The target is an FeS cluster biogenesis domain-containing protein from an ANME-2 cluster archaeon, possibly a single domain of it.

Target sequence: MTELIVDDKAIAFIKAELKRANSPAARLFVTGGGCCQHLDIAVVEKEIARDIKHVKDGVTFHVEKYLDDNTFSLEITFDEKREVLSATINYKSC

Starting minibinder, 85 residues: QNKYDVYNSLKKLGLGAVQLSIMYGAKIALLRVYPDSDDKEEFDKMYEIAKKELEKFKDWTLERKEKEDFDGNPFIEIILRLKNQ

Folding the sequences together gives this model.
Amino acid sequence: MTELIVDDKAIAFIKAELKRANSPAARLFVTGGGCCQHLDIAVVEKEIARDIKHVKDGVTFHVEKYLDDNTFSLEITFDEKREVLSATINYKSC
Amino acid sequence: QNKYDVYNSLKKLGLGAVQLSIMYGAKIALLRVYPDSDDKEEFDKMYEIAKKELEKFKDWTLERKEKEDFDGNPFIEIILRLKNQ
């Protein structure tokens, strides 16, 4: 089970986005392909099959099973200057 | 009119699980729709329903991509870009 590392400003931003979207949960998933995979974050109305549920700082995060199985941690920070989230995958070495 | 309006419109259709990325600014709406079935005909039917609903967002251009995630779940990726005025 991966570790979620989400700073306080990122949590606040995500909570605001959930409210704007009238959505109960966030989802962590991979975008891109080949050698250029990126961690993405979405608001979601319900879990996708095989998602792993995490609760962190009062936010429900549904984590794509691929990410949960293959990462040590997922780190989410808020970039104050650009006013966007920044996200980092710490993949397992196997 | 905005990306949250797009998201809420798609949610009301009941086609499956809908998600809206929060990693992008106001000019891009990146969504995925995960249908309840992996049947290709249902997939195409779902897209046509979603496309018809999204035609009301006239200030946006729409791109469609059919994909499968790393867990084998099929989804439709929908990208709407706000038109340049």

The site centers on the target strand from L39 to V44, which pairs with the binder's first strand. Around it lie a target helix bearing E17 and A21, a strand bearing R27 and F29, and charged loops. Target residues are marked as such below, and all others belong to the binder. Every structure and binding effect here is computed, not measured.

The starting design is the first lead, and the first mutant applies R32->L and N73->Y. R32, in strand 2, rests on target F29 and hydrogen-bonds to the target V30 backbone, near the like charge of target R27. N73, in strand 4, grazes target I48, A49 and R50. With both changes, the binder is predicted to bind about equally well, so neither is kept. L32 still covers target F29, and Y73 lies against target R50. Relief from repulsion may offset the lost hydrogen bonds.

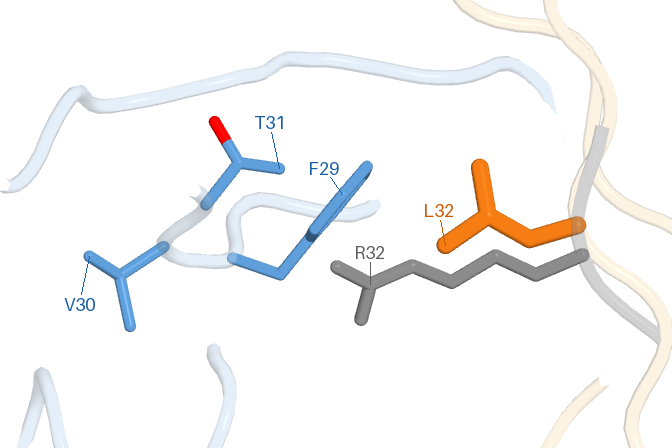
R32->L beside target F29, V30 and T31, with the old side chain gray, the new one orange and target residues blue. In every panel, a dashed line is a polar contact in that particular model; the discussion ignores those that don't recur across predictions.

G14->D changes a loop residue with no lasting target contact. This mutant looks like an improvement in the predictions and becomes the current lead. D14 makes no steady contact either, but binder K11 gains a salt bridge to target E45, so the effect may be indirect, through the loop's shape.

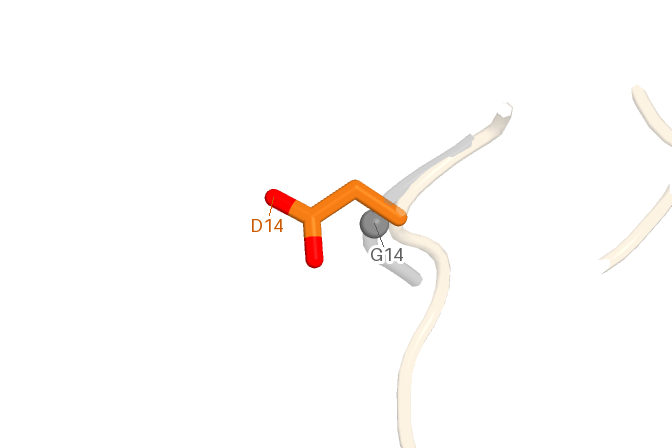
G14->D, with no target residue near enough to draw.

The next mutant combines K11->R, A17->M, D69->L and F70->L. K11 pairs with target E45, A17 touches target K46, D69 sits near target E64, and F70 contacts target V30, Q37 and Y66. The set seems highly unfavorable to modelled binding and is dropped. The binder cannot be placed reliably, leaving no contacts to show which change is responsible.

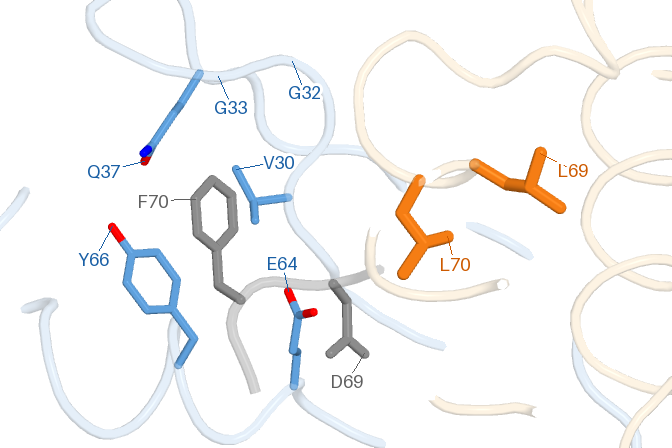
F70->L and D69->L laid onto the earlier pose, near target V30, Q37, E64 and Y66.

L20->Y and R32->F bring rings into strands 1 and 2. L20 meets target V43 through both backbone pairing and packing, while R32 contacts target F29 and V30. When these enter the current lead, predicted binding declines sharply. Y20 keeps its contacts and F32 lies against target F29 and T31, but binder D36 loses its salt bridge to target K46, and helix 1 loses contacts too. The bulky rings may disturb the fit, though neither can be singled out.

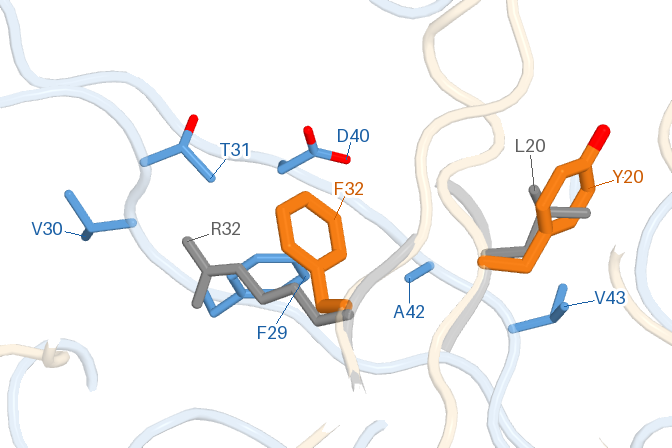
R32->F and L20->Y with target F29, T31 and V43.

N8->Q, Q19->L, K40->R and D44->N come together. N8 brushes target A21, and K40 and D44, in helix 2, have no stable target partner. Q19, in strand 1, hydrogen-bonds to target R27 amid target F29, A42 and V44. These changes greatly weaken computed binding, and no dependable complex emerges. Q19->L is the natural suspect because it removes a polar interface contact, but it is not isolated here.

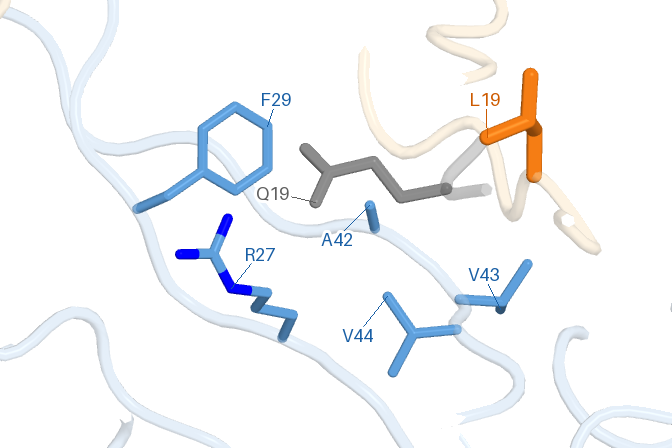
Q19->L laid onto the earlier pose, among target R27, F29, A42 and V44.

M23->K and F70->N make two hydrophobic residues polar. M23, in a loop, lies on target D40, I41, L85 and S86, and F70, in strand 3, on target V30, Q37 and Y66. The pair is roughly neutral for predicted affinity and is not kept. K23 hydrogen-bonds to the target L39 backbone, N70 retains only target Y66, and binder N73 bonds to target R50. New polar contacts may compensate for lost packing.

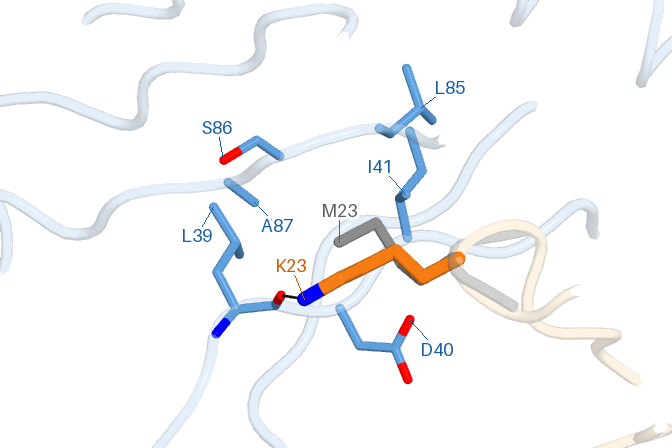
M23->K with target L39, D40, I41 and L85.

Y7->F and Q19->A each remove a hydrogen-bonding group. Y7, in helix 1, bonds to target S23 and rests on target A21 and V43, while Q19 bonds to target R27. If both are made, the binder is expected to bind worse. F7 preserves the ring's packing, but A19 reaches only target V44, and the salt bridges to target E45 and K46 disappear. Alanine is probably too short to do the glutamine's job.

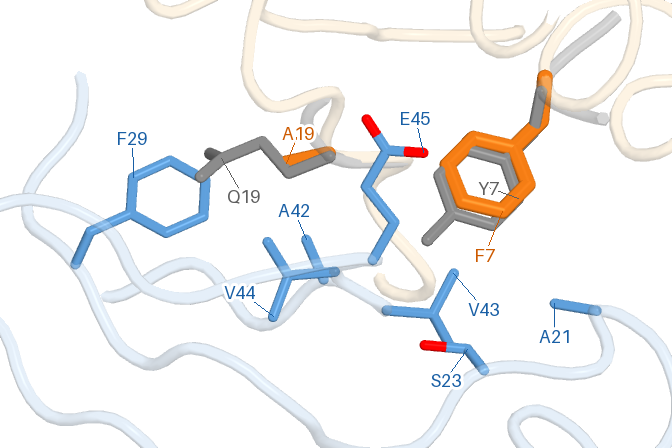
Y7->F and Q19->A with target A21, S23, F29, V43 and V44.

N8->Q alone lengthens a helix 1 side chain that hardly reaches target A21. The modelled result looks like a wash, and the lead stands. Q8 gains a hydrogen bond to the target A21 backbone as binder K11 loses its own, suggesting an even trade.

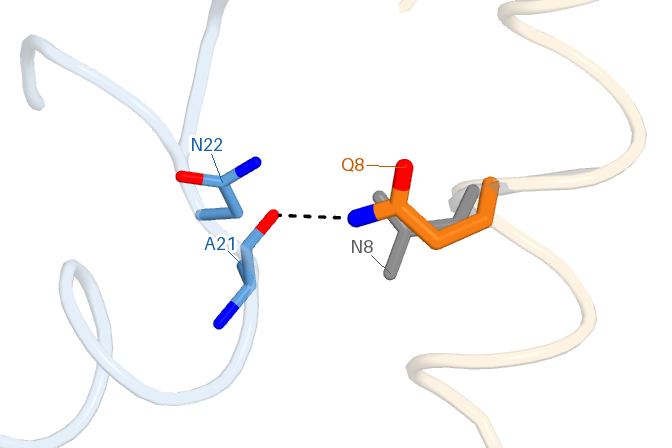
N8->Q beside target A21 and N22.

D71->N neutralizes a loop residue near target E64 that hydrogen-bonds to target R50 and to the backbone of target K65 and Y66. The change seems unfavorable to predicted binding. N71 escapes the like charge, but loses the bond to target K65 and the packing against target Y66, and binder K11 loses its salt bridge. A carboxylate accepts hydrogen bonds well, which may matter more here than repulsion.

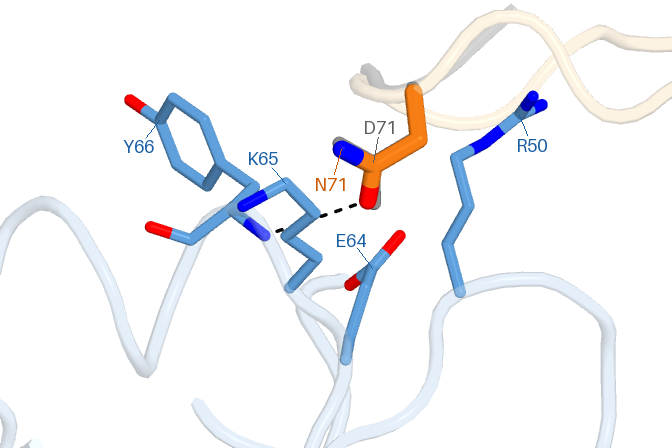
D71->N with target R50, E64, K65 and Y66.

Y7->F by itself removes the hydroxyl that bonds to target S23. Computed binding holds about steady, and the lead is unchanged. F7 sits against target A21, V43 and V44, so the ring appears sufficient, even though binder K11 again loses its salt bridge. This points to Q19->A as the main cost in the earlier pair.

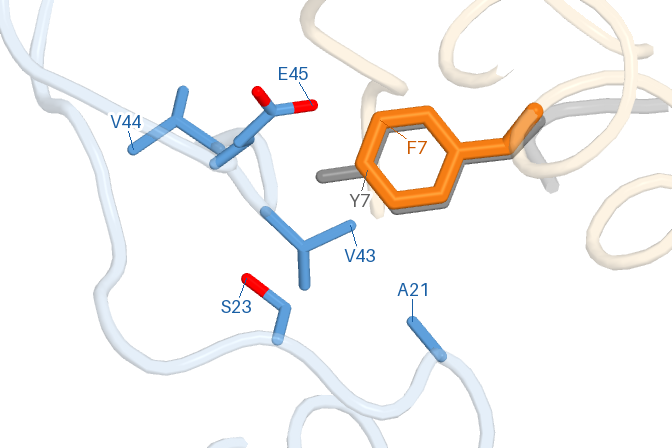
Y7->F with target A21, S23, V43 and V44.

A17->S and L30->K add polar groups to strands 1 and 2, where A17 leans on target K46 and L30 only skims target D40. Together they strengthen predicted binding and join G14->D in the current lead. S17 hydrogen-bonds to the target K46 backbone, while K30 bonds to target T31 and forms a salt bridge with target D40. Both plausibly help by meeting polar partners that the old side chains cannot satisfy, but their shares are unknown.

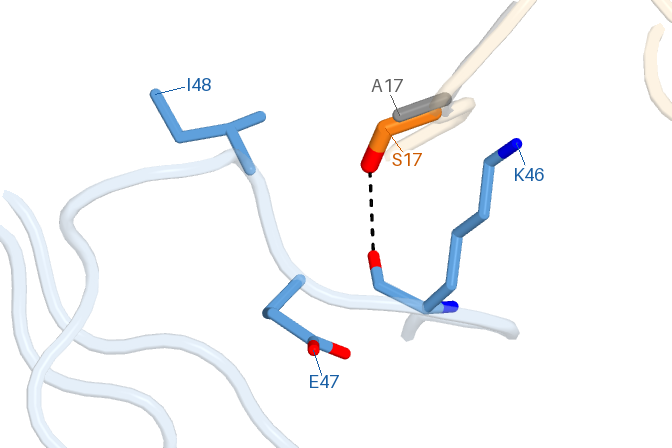
A17->S beside target K46, E47 and I48.

N8->Q returns on this new lead, where N8 still just brushes target A21. The substitution is about neutral for predicted affinity and is left out. Q8 again bonds to the target A21 backbone, a contact that apparently adds little.

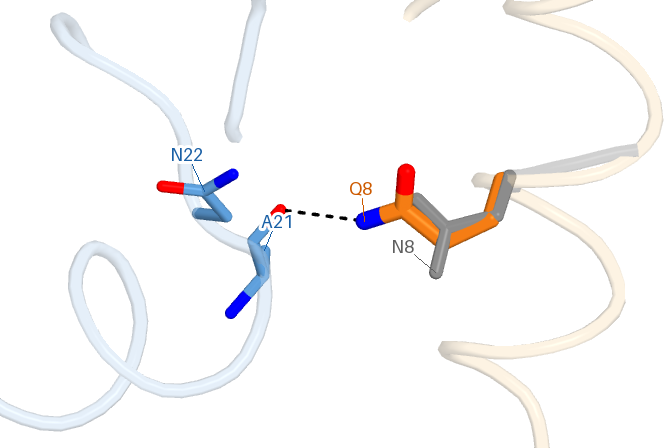
N8->Q with target A21 and N22.

Another mutant carries M46->A, W60->Y, K65->L and N73->Q. The first three positions, in helix 2 and strand 3, make no steady target contact, and N73 grazes target I48. With these changes, the binder is predicted to bind better, and all four are carried forward. Q73 hydrogen-bonds to target R50, while binder S21 and Y34 gain bonds to the target I41 backbone and target R27, respectively. Glutamine's longer reach is a plausible reason, but the other changes may contribute by adjusting the fold.

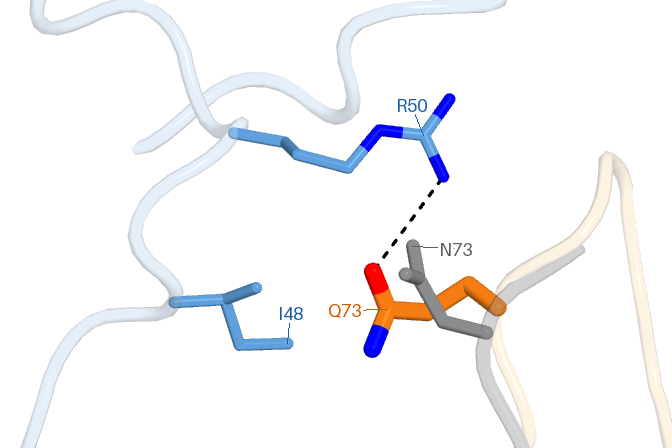
N73->Q with target I48 and R50.

Y4->F, Y7->F, I22->E and Y24->F follow. Y4 hydrogen-bonds to target E17, Y7 rests on target A21 and V43, and Y24 skims target D40. I22, just past strand 1, nestles among target I14, E17, I41 and L85. In the predictions, this mutant looks like a step backward. The rings keep their packing, but F4 loses the hydrogen bond. E22 keeps its backbone pairing with target I41, yet leaves target I14 and L85 and brings a negative charge near target E17. An acid probably suits this largely hydrophobic patch poorly, though it is not tested alone.

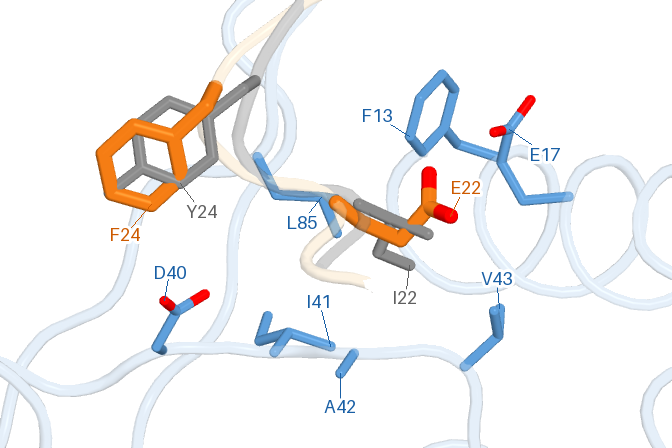
I22->E and Y24->F with target E17, D40, I41 and L85.

Y4->F next appears with N8->I, L20->E and Y34->F. Y4 bonds to target E17, N8 brushes target A21, L20 pairs with target V43, and Y34 bonds to target R27 and touches target I48. The combination seems strongly unfavorable to computed binding. The binder shifts, and none of the four new residues holds a target contact. A charge facing the hydrophobic target V43 could be responsible, as could the missing hydroxyls.

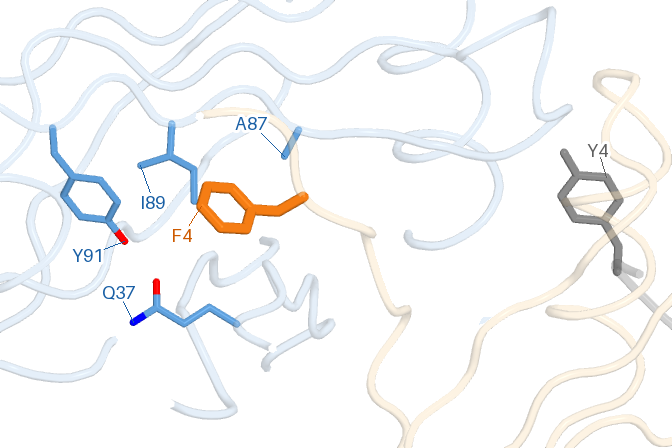
Y4->F with the old binder laid onto the new pose, showing target Q37, A87, I89 and Y91.

Q19->K puts a positive charge where glutamine hydrogen-bonds to target R27 and lies against target R27 and V44. When it enters the current lead, predicted binding falls steeply. K19 touches target R27, V44 and I48 and bonds to the target K46 backbone, but no longer bonds to target R27. Lysine cannot accept a hydrogen bond from arginine, and neither can leucine or alanine, so this loss could explain all three mutants at this position.

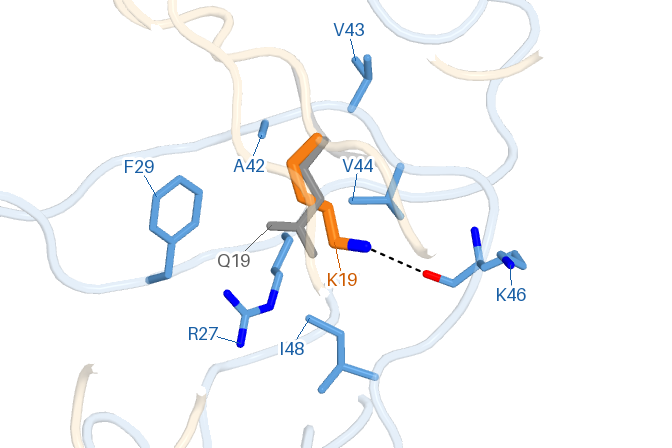
Q19->K among target R27, V44, K46 and I48.

The best design overall carries G14->D, A17->S, L30->K, M46->A, W60->Y, K65->L and N73->Q. It is predicted to bind far better than the start, with a confidently modelled interface.

Final sequence: QNKYDVYNSLKKLDLGSVQLSIMYGAKIAKLRVYPDSDDKEEFDKAYEIAKKELEKFKDYTLERLEKEDFDGQPFIEIILRLKNQ

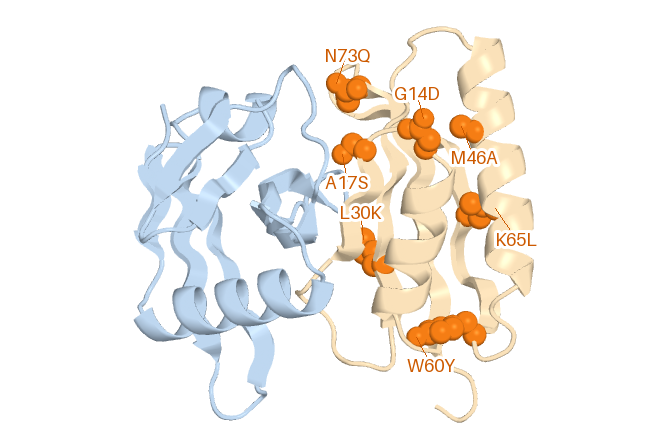
The whole final complex, with the target pale blue, the binder pale orange and side chains that differ from the start as orange spheres.

The predictions favor a binder whose backbone pairs with target V43 and I41 through positions 20 and 22, with aliphatic side chains at both. The clearest side-chain preferences, each backed by a single change, are glutamine at 19, facing target R27, and aspartate at 71, beside target R50 and Y66. Aspartate at 14 also helps, apparently indirectly. Around this core, the favored design matches polar partners: S17 with the target K46 backbone, K30 with target D40 and T31, and Q73 with target R50, although each arrives alongside other changes. Position 7 accepts either tyrosine or phenylalanine, and positions 23 and 70 tolerate lysine and asparagine together.

The predictions argue against lysine at 19 and asparagine at 71. More tentatively, since the evidence comes from combined changes, they disfavor nonpolar residues at 19, acids at 20 or 22, rings at both 20 and 32, and removing the hydroxyls that link Y4 to target E17 and Y34 to target R27.